Minibinder against the 2EXR domain-containing protein from Pleosporales: interface notes

The target is a 2EXR domain-containing protein from Pleosporales, and the sequence used here may be one domain of it. The binder is a helical minibinder of 94 residues. Every complex described here is a computer model, and every effect on binding is a prediction scored from such models, not a laboratory measurement.

Target sequence: MTVEPRTVNAELTHQTPTDREYYLISSTLVPAVLQACREAQNHGLYQKAFSELAVHGHGAQYVWVDFATDTIDIGESMFDSFKPVASSIQHLRFAREMQAEWFYHTEVEDVKYFVNAKEIWVVPLDGLFSCVGATEEHYWPCGDESVFFIDPDNRERVFRGPDGEDEIDTMYGPKEGMSR

Starting design: RKDIYIEKLIFILKNKDAFDELFRELSEDVSDPEAEVIEEYFKKLKDAAEKNKDNSKEIIKILKELFKHISFKTIRKFLRLLEEIFEKYFIKKR

Modelled complex:
Amino acid sequence: MTVEPRTVNAELTHQTPTDREYYLISSTLVPAVLQACREAQNHGLYQKAFSELAVHGHGAQYVWVDFATDTIDIGESMFDSFKPVASSIQHLRFAREMQAEWFYHTEVEDVKYFVNAKEIWVVPLDGLFSCVGATEEHYWPCGDESVFFIDPDNRERVFRGPDGEDEIDTMYGPKEGMSR
Amino acid sequence: RKDIYIEKLIFILKNKDAFDELFRELSEDVSDPEAEVIEEYFKKLKDAAEKNKDNSKEIIKILKELFKHISFKTIRKFLRLLEEIFEKYFIKKR
């Protein structure tokens, strides 16, 4: 029995500030094979993950994941909050304003926590052009060739590594007043 | 790399009018519990900014802790306001 690759949403959010902590949510449905087939559950194709991030009584207590095949989409969640489970994630996806000063100069350093990442998928919230230079400017634990940029306006368009950045640069190019 | 936004934040934290405006504007339209968190951490930021040289690492640490307790919308608002208020008061001071 083989596992189909999925993108699994796992985000941290606040519901009540009296706890002063993020709690885990996931918009991803439980894999259909787990719902329909007791043998798949007993075979252990998926594991319950991220319970370390859960808060009793709020949101999800875990997420069903196959770390070898599933891409974990943490959205805009802080990398630092994922530190306890970062080494389990092999295919990471996140969303950021790539040229915002906080990400560009400070937060991006926390991507290093994903020491076992084989792929990193980036959704540039400030536009696709903001990705130009990213593999050269920042450290990516998966290696530059395994960084992927998803067009936020056409999620089917994906650009890979430095060659993908060159393609983006050619498409848009620098404009007066848009330099970064 | 020098973290120029931390320098802008330190300028704001040491300027009473800029600090009051940043705190007030950031706290607008957030929940009361979020506003309480903002107040607590702004005090920590102000105390850190009044220390001697080389307080950037402490300020980054405090910001990371603050950002763990507020929404992503509020984080983006903070970063936008930092730039706007710095320019307002930096030009005015000159």

The starting design meets the target along two kinds of surface. The first is a greasy, partly acidic patch on the target's helices, centered on Trp102 and Glu101. The binder's Tyr5 packs on both, Leu63, Lys64, Phe67 and Leu79 pack on Trp102, and Lys8 forms a salt bridge with Glu101. The second is a stretch of target loops. There the binder's Pro33 packs on Pro17, Glu40 pairs with Arg20, Phe72 lies against Tyr22, Glu76 and Ser77, and Arg76 pairs with Glu76. Between the two, the binder's Lys64 reaches Asp110 and its Lys68 reaches Asp80, both through salt bridges. The binder's Asp3 hydrogen-bonds to Thr106, while its Glu83 sits uncomfortably near Glu101, which has the same charge. Each candidate below changes the incumbent, meaning the best design so far.

The first candidate is S31N, in a binder loop. Ser31 makes only slight contact with the target's Pro17. Basically, S31N is predicted to push binding nowhere, and the incumbent stays. The longer Asn31 does pack on Pro17, but the backbone hydrogen bond from the binder's Lys68 to the target's His14 disappears. One plausible reading is that the gain and the loss offset each other.

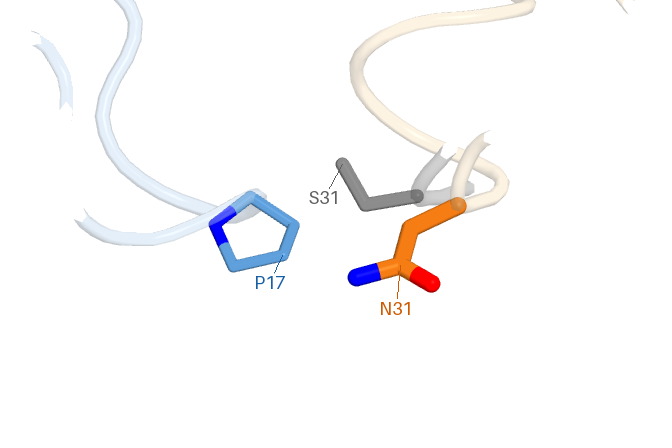
Close-up of S31N beside the target's Pro17, with the old side chain in gray, the new one in orange and the target in blue. Here and below, any dashes link polar atoms that lie close in one sampled model; the text goes by what most predictions agree on, which may be fewer bonds.

Next comes K68R, on helix 4. Lys68 packs on the target's Asp80, forms a salt bridge with it, and gives a backbone hydrogen bond to His14. The binder is altered by K68R, but its modelled grip on the target is kept about as it was, so Lys68 remains. Arg68 holds the salt bridge to Asp80 and now packs on Tyr22, though the backbone bond to His14 is gone. Both side chains are positively charged, which probably explains why the swap matters so little.

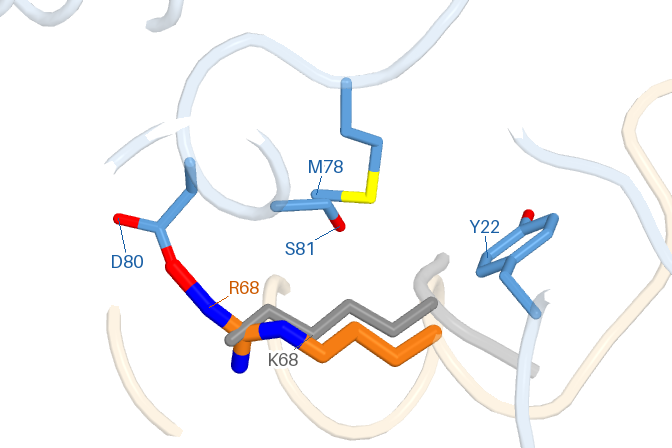
Close-up of K68R near the target's Tyr22, Met78, Asp80 and Ser81.

The third candidate is F72L, on helix 5. Phe72 packs on the target's Tyr22, Glu76 and Ser77. So, the F72L variant versus the running best: the variant is predicted to bind tighter, by a plain margin, and becomes the incumbent. Leu72 packs only on Glu76, so the contacts do not explain the gain. A smaller side chain may simply suit this spot better, but that is a guess.

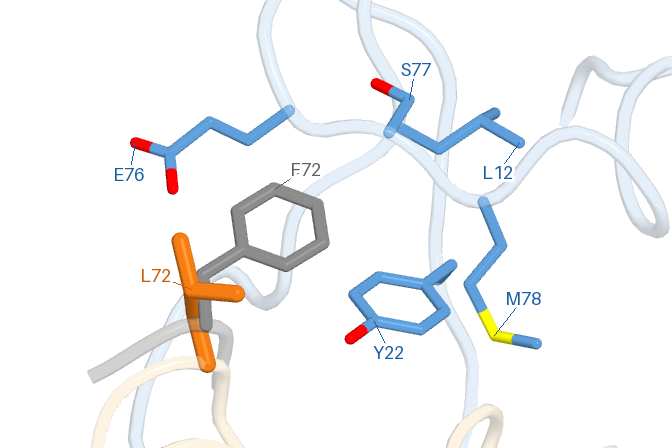
Close-up of F72L near the target's Leu12, Tyr22, Glu76, Ser77 and Met78.

Y5R turns to helix 1, where Tyr5 packs on the target's Glu101 and Trp102. Benchmarked against the running best, the Y5R variant ranks far lower for predicted binding, and Tyr5 stays. The model cannot place Arg5 with any confidence. Arginine could in principle be drawn to the acidic Glu101, but it brings no aromatic ring to Trp102, and that loss is the likelier cause.

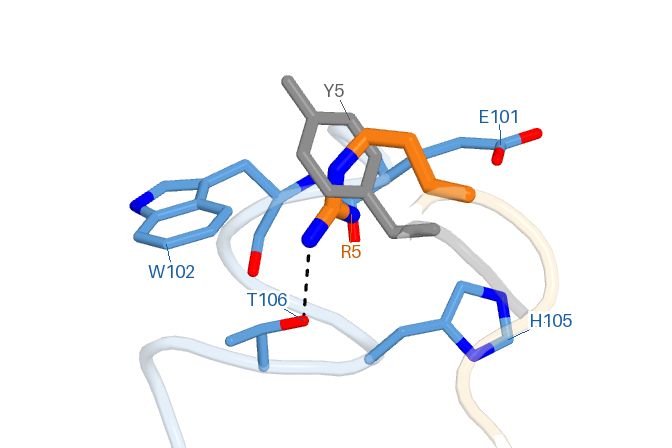
Close-up of Y5R near the target's Glu101, Trp102, His105 and Thr106.

The same position is tried again with Y5F, which keeps the ring and removes only the hydroxyl group. The old residue is still Tyr5, packed on Glu101 and Trp102. Basically, Y5F pushes predicted binding upward, and by a large margin, so Phe5 is carried forward. It packs on the same two target residues. Elsewhere, the binder's Lys2 gains a backbone hydrogen bond to His105, and Lys8 now packs on Glu101 as well. Tyr5 shows no hydrogen bond through its hydroxyl, so a likely reason is that burying this polar group brought a cost and no return.

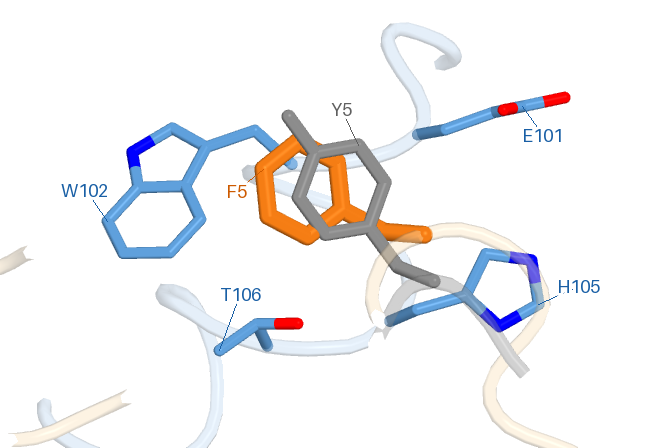
Close-up of Y5F near the target's Glu101, Trp102, His105 and Thr106.

E83Y acts on helix 5, where the binder's Glu83 lies close to the target's Glu101, like charge beside like charge. The binder is altered by E83Y, yet its grip on the target is expected to stay about as it was, and Glu83 remains. The replacement removes the clash of charges, but Tyr83 finds no steady contact of its own, and the binder's Ser71 loses a backbone hydrogen bond to His14. The repulsion was probably mild to begin with.

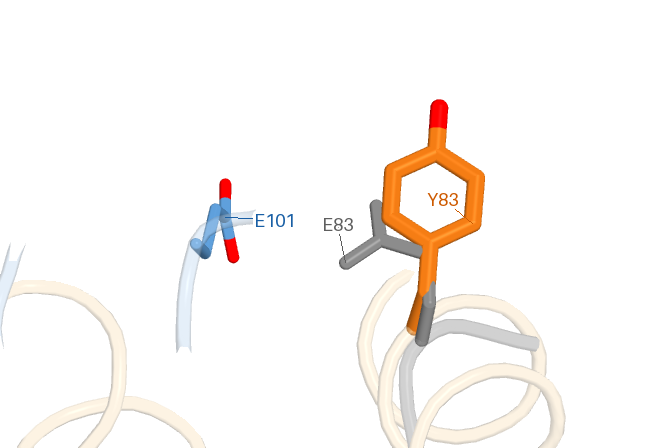
Close-up of E83Y near the target's Glu101.

F5L/F67L replaces two aromatic residues at once. Phe5 packs on the target's Glu101 and Trp102. Phe67, on helix 4, packs on Met78 and Trp102 and makes a backbone hydrogen bond to Tyr22. So, the F5L/F67L variant versus the running best: the variant is predicted to bind far weaker, and both phenylalanines stay. Neither leucine settles into a confident position. Leucine is greasy but has no ring, so the likely loss is aromatic contact with Trp102. The pair was changed together, so the damage cannot be divided between the two positions.

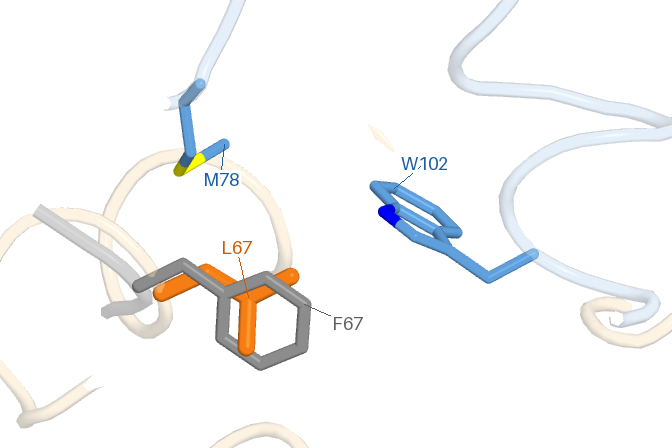
Close-up of the F67L part of the double replacement, near the target's Met78 and Trp102.

I70V trims a loop residue by one carbon. Ile70 offers a backbone hydrogen bond to the target's His14. Benchmarked against the running best, the I70V variant ranks about equally for predicted binding, and Ile70 stays. Val70 touches His14 and Tyr22 only lightly. His14 loses its backbone bonds from Ile70 and Ser71 but regains one from Lys68. The two side chains are alike in character, which fits the level result.

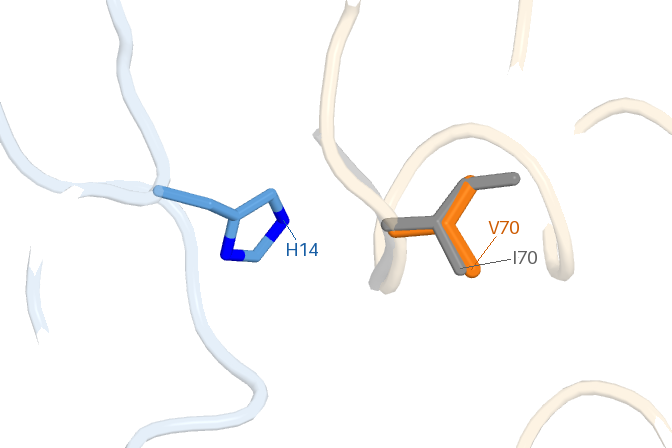
Close-up of I70V near the target's His14.

K2N lies in the loop at the start of the binder, where Lys2 makes a backbone hydrogen bond to the target's His105. Basically, K2N pushes predicted binding downward, by a plain margin, and Lys2 is kept. Asn2 has no steady contact, and Ser71 again loses its backbone bond to His14. The missing bond to His105 may contribute, but the contacts do not settle the cause.

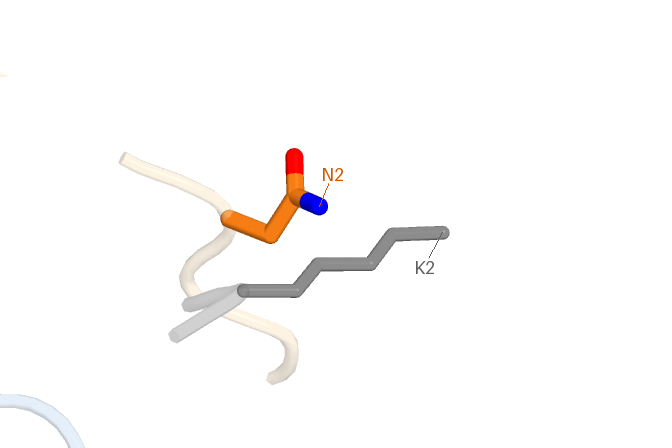
Close-up of K2N, with no target residue near enough to be drawn.

I4V/E34D pairs two small trims. Ile4, on helix 1, packs on the target's His105, and Glu34, on helix 3, just grazes Pro17. The binder is altered by I4V/E34D, but its predicted grip on the target is kept about as it was, and neither replacement is adopted. Val4 still packs on His105, and Asp34 forms a salt bridge with Arg20. Other contacts shift both ways: Ile70 gains a backbone bond to Gln15, while Val37 no longer packs on Arg20 and Lys2 loses its bond to His105. That last loss costs nothing visible here, so it is unlikely to be the whole story of K2N.

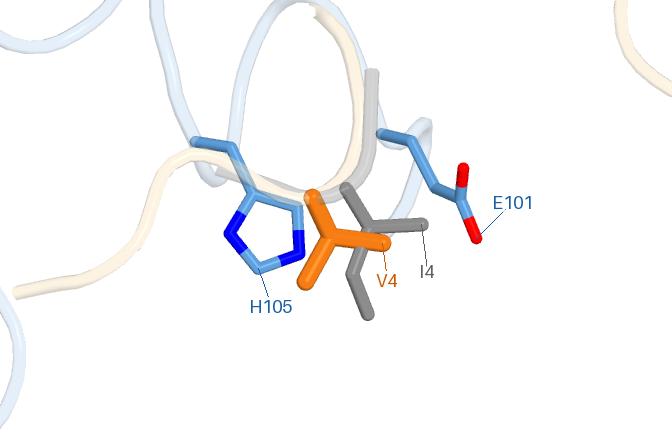
Close-up of the I4V part of the double replacement, near the target's Glu101 and His105.

R76H is on helix 5, where the binder's Arg76 forms a salt bridge with the target's Glu76. So, the R76H variant versus the running best: they are predicted to bind about the same, and Arg76 stays. His76 replaces the salt bridge with a hydrogen bond to the same glutamate, and Ser71's bond to His14 is lost. A polar partner for Glu76 seems to be enough.

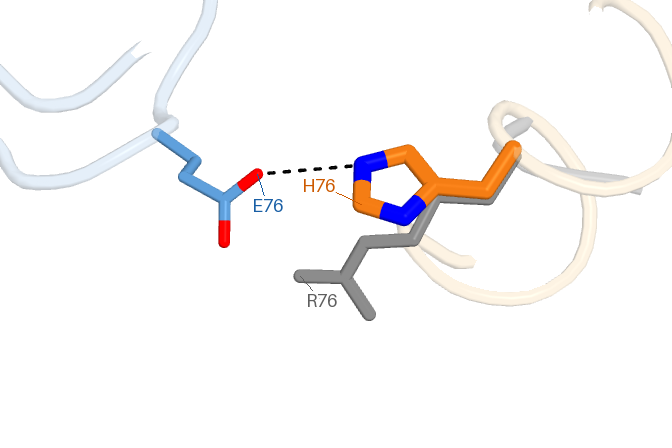
Close-up of R76H near the target's Glu76.

H69K/S71T changes two neighbors where helix 4 ends. His69 hydrogen-bonds through its side chain to the backbone of the target's Arg20, and Ser71 makes a backbone hydrogen bond to His14. Benchmarked against the running best, the H69K/S71T variant ranks about equally for predicted binding, and the original pair stays. Lys69 and Thr71 leave only light contacts with His14 and Arg20. Both hydrogen bonds vanish without a visible penalty, which suggests that neither carries much weight.

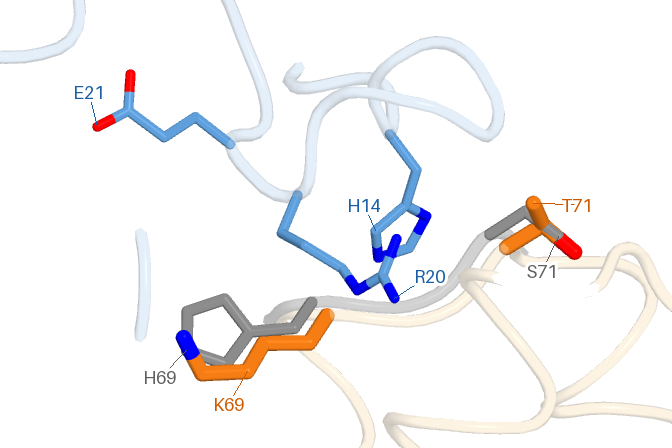
Close-up of H69K/S71T near the target's His14, Arg20 and Glu21.

R1H/F5Y combines a change at the first residue with a return to tyrosine at position 5. Arg1 only grazes the target's Tyr104 and Glu137, while Phe5 packs on Glu101 and Trp102. Basically, R1H/F5Y pushes predicted binding downward, and far, so the incumbent keeps Arg1 and Phe5. His1 has no steady contact. Tyr5 packs on Glu101, Trp102 and also His105, yet the extra contact does not rescue it. The large gain from Y5F alone suggests that the returning hydroxyl does much of the harm, though R1H may add to it.

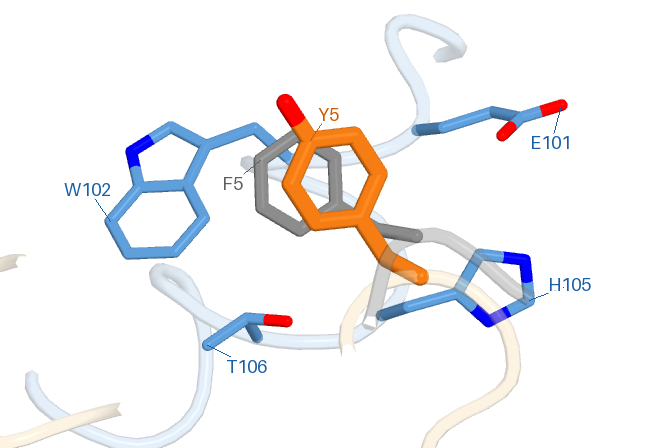
Close-up of the F5Y part of the double replacement, near the target's Glu101, Trp102, His105 and Thr106.

D3N/R94Q joins a loop residue at the interface to the binder's last residue. Asp3 packs on the target's His105 and hydrogen-bonds to Thr106, while Arg94 has no steady contact. The binder is altered by D3N/R94Q, and its predicted grip on the target is thereby tightened, by a plain margin. Both replacements are carried forward. Asn3 keeps the earlier contacts and adds a side-chain hydrogen bond to the backbone of His105, while Ile70 loses its backbone bond to His14. Gln94 touches nothing, so the neutral amide at position 3 is the likelier source of the gain, but the two were not tested apart.

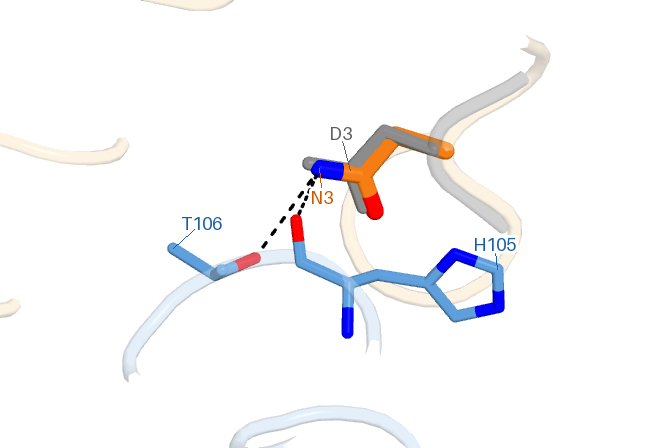
Close-up of the D3N part of the double replacement, near the target's His105 and Thr106.

I70R returns to the loop after helix 4, where Ile70 now makes its backbone hydrogen bond to the target's Tyr22. So, the I70R variant versus the running best: the variant is predicted to bind far weaker, and Ile70 stays. Arg70 makes backbone bonds to both His14 and Tyr22, and the binder's Arg1 gains a salt bridge with Glu101. Against that, Arg70 sits close to the target's Arg20, Asn3 loses its bond to Thr106, and Ile4 and Lys8 lose packing. Repulsion between the two arginines is a likely part of the cause.

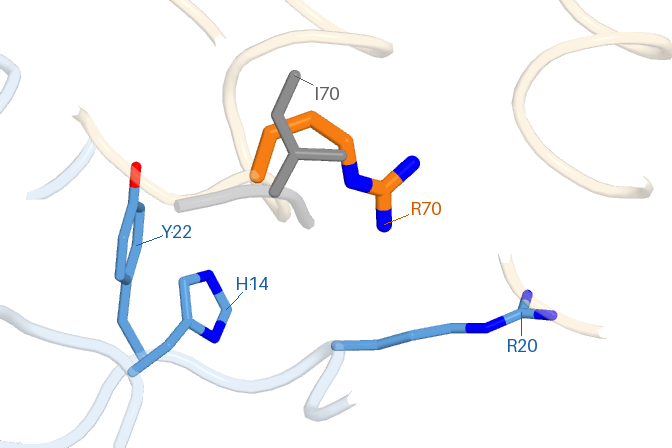
Close-up of I70R near the target's His14, Arg20 and Tyr22.

The best design overall is therefore the starting sequence with D3N/Y5F/F72L/R94Q, and it is predicted to bind far better than the start.

Final design: RKNIFIEKLIFILKNKDAFDELFRELSEDVSDPEAEVIEEYFKKLKDAAEKNKDNSKEIIKILKELFKHISLKTIRKFLRLLEEIFEKYFIKKQ

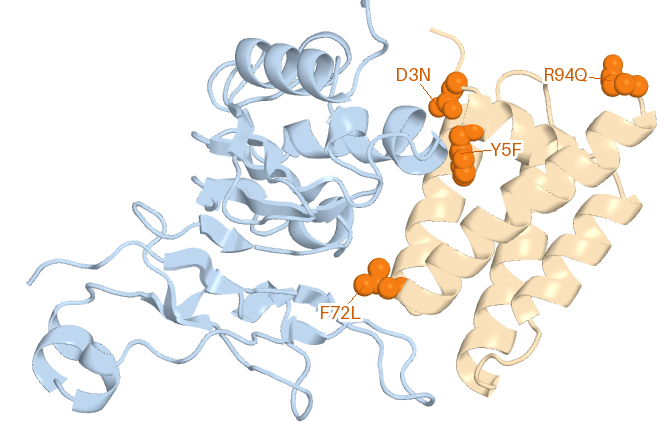
The whole final complex, with the target in pale blue, the binder in pale orange and the side chains that differ from the start as orange spheres.

What this target wants, as far as the predictions go, is first of all an aromatic, fully greasy side chain at binder position 5, against Trp102 and Glu101. Phenylalanine is favored there, tyrosine is clearly poorer and arginine is poorer still. Leucine also looks unsuitable, but it was tried only alongside F67L, so the need for Phe67 is likely rather than shown. At position 72 the models prefer leucine to phenylalanine. At position 3, asparagine looks better than aspartate, with the small doubt that R94Q came with it.

Around this core, the predictions favor matching the target's charges: a positive side chain at 68 for Asp80, and arginine or histidine at 76 for Glu76. The salt bridges from Lys8 to Glu101, Lys64 to Asp110 and Glu40 to Arg20 follow the same logic, though none of those binder residues was varied. Position 70 accepts isoleucine or valine, and a positive charge there, near Arg20, is best avoided. Lysine is the safer choice at position 2, for reasons that remain unclear. Positions 31 and 83 tolerate the changes tried, so they look like poor places to seek large gains. A last lesson is that counting contacts is not enough: F72L gives some up and is still predicted to improve binding, while F5Y, tried with R1H, adds one in a candidate that falls far behind.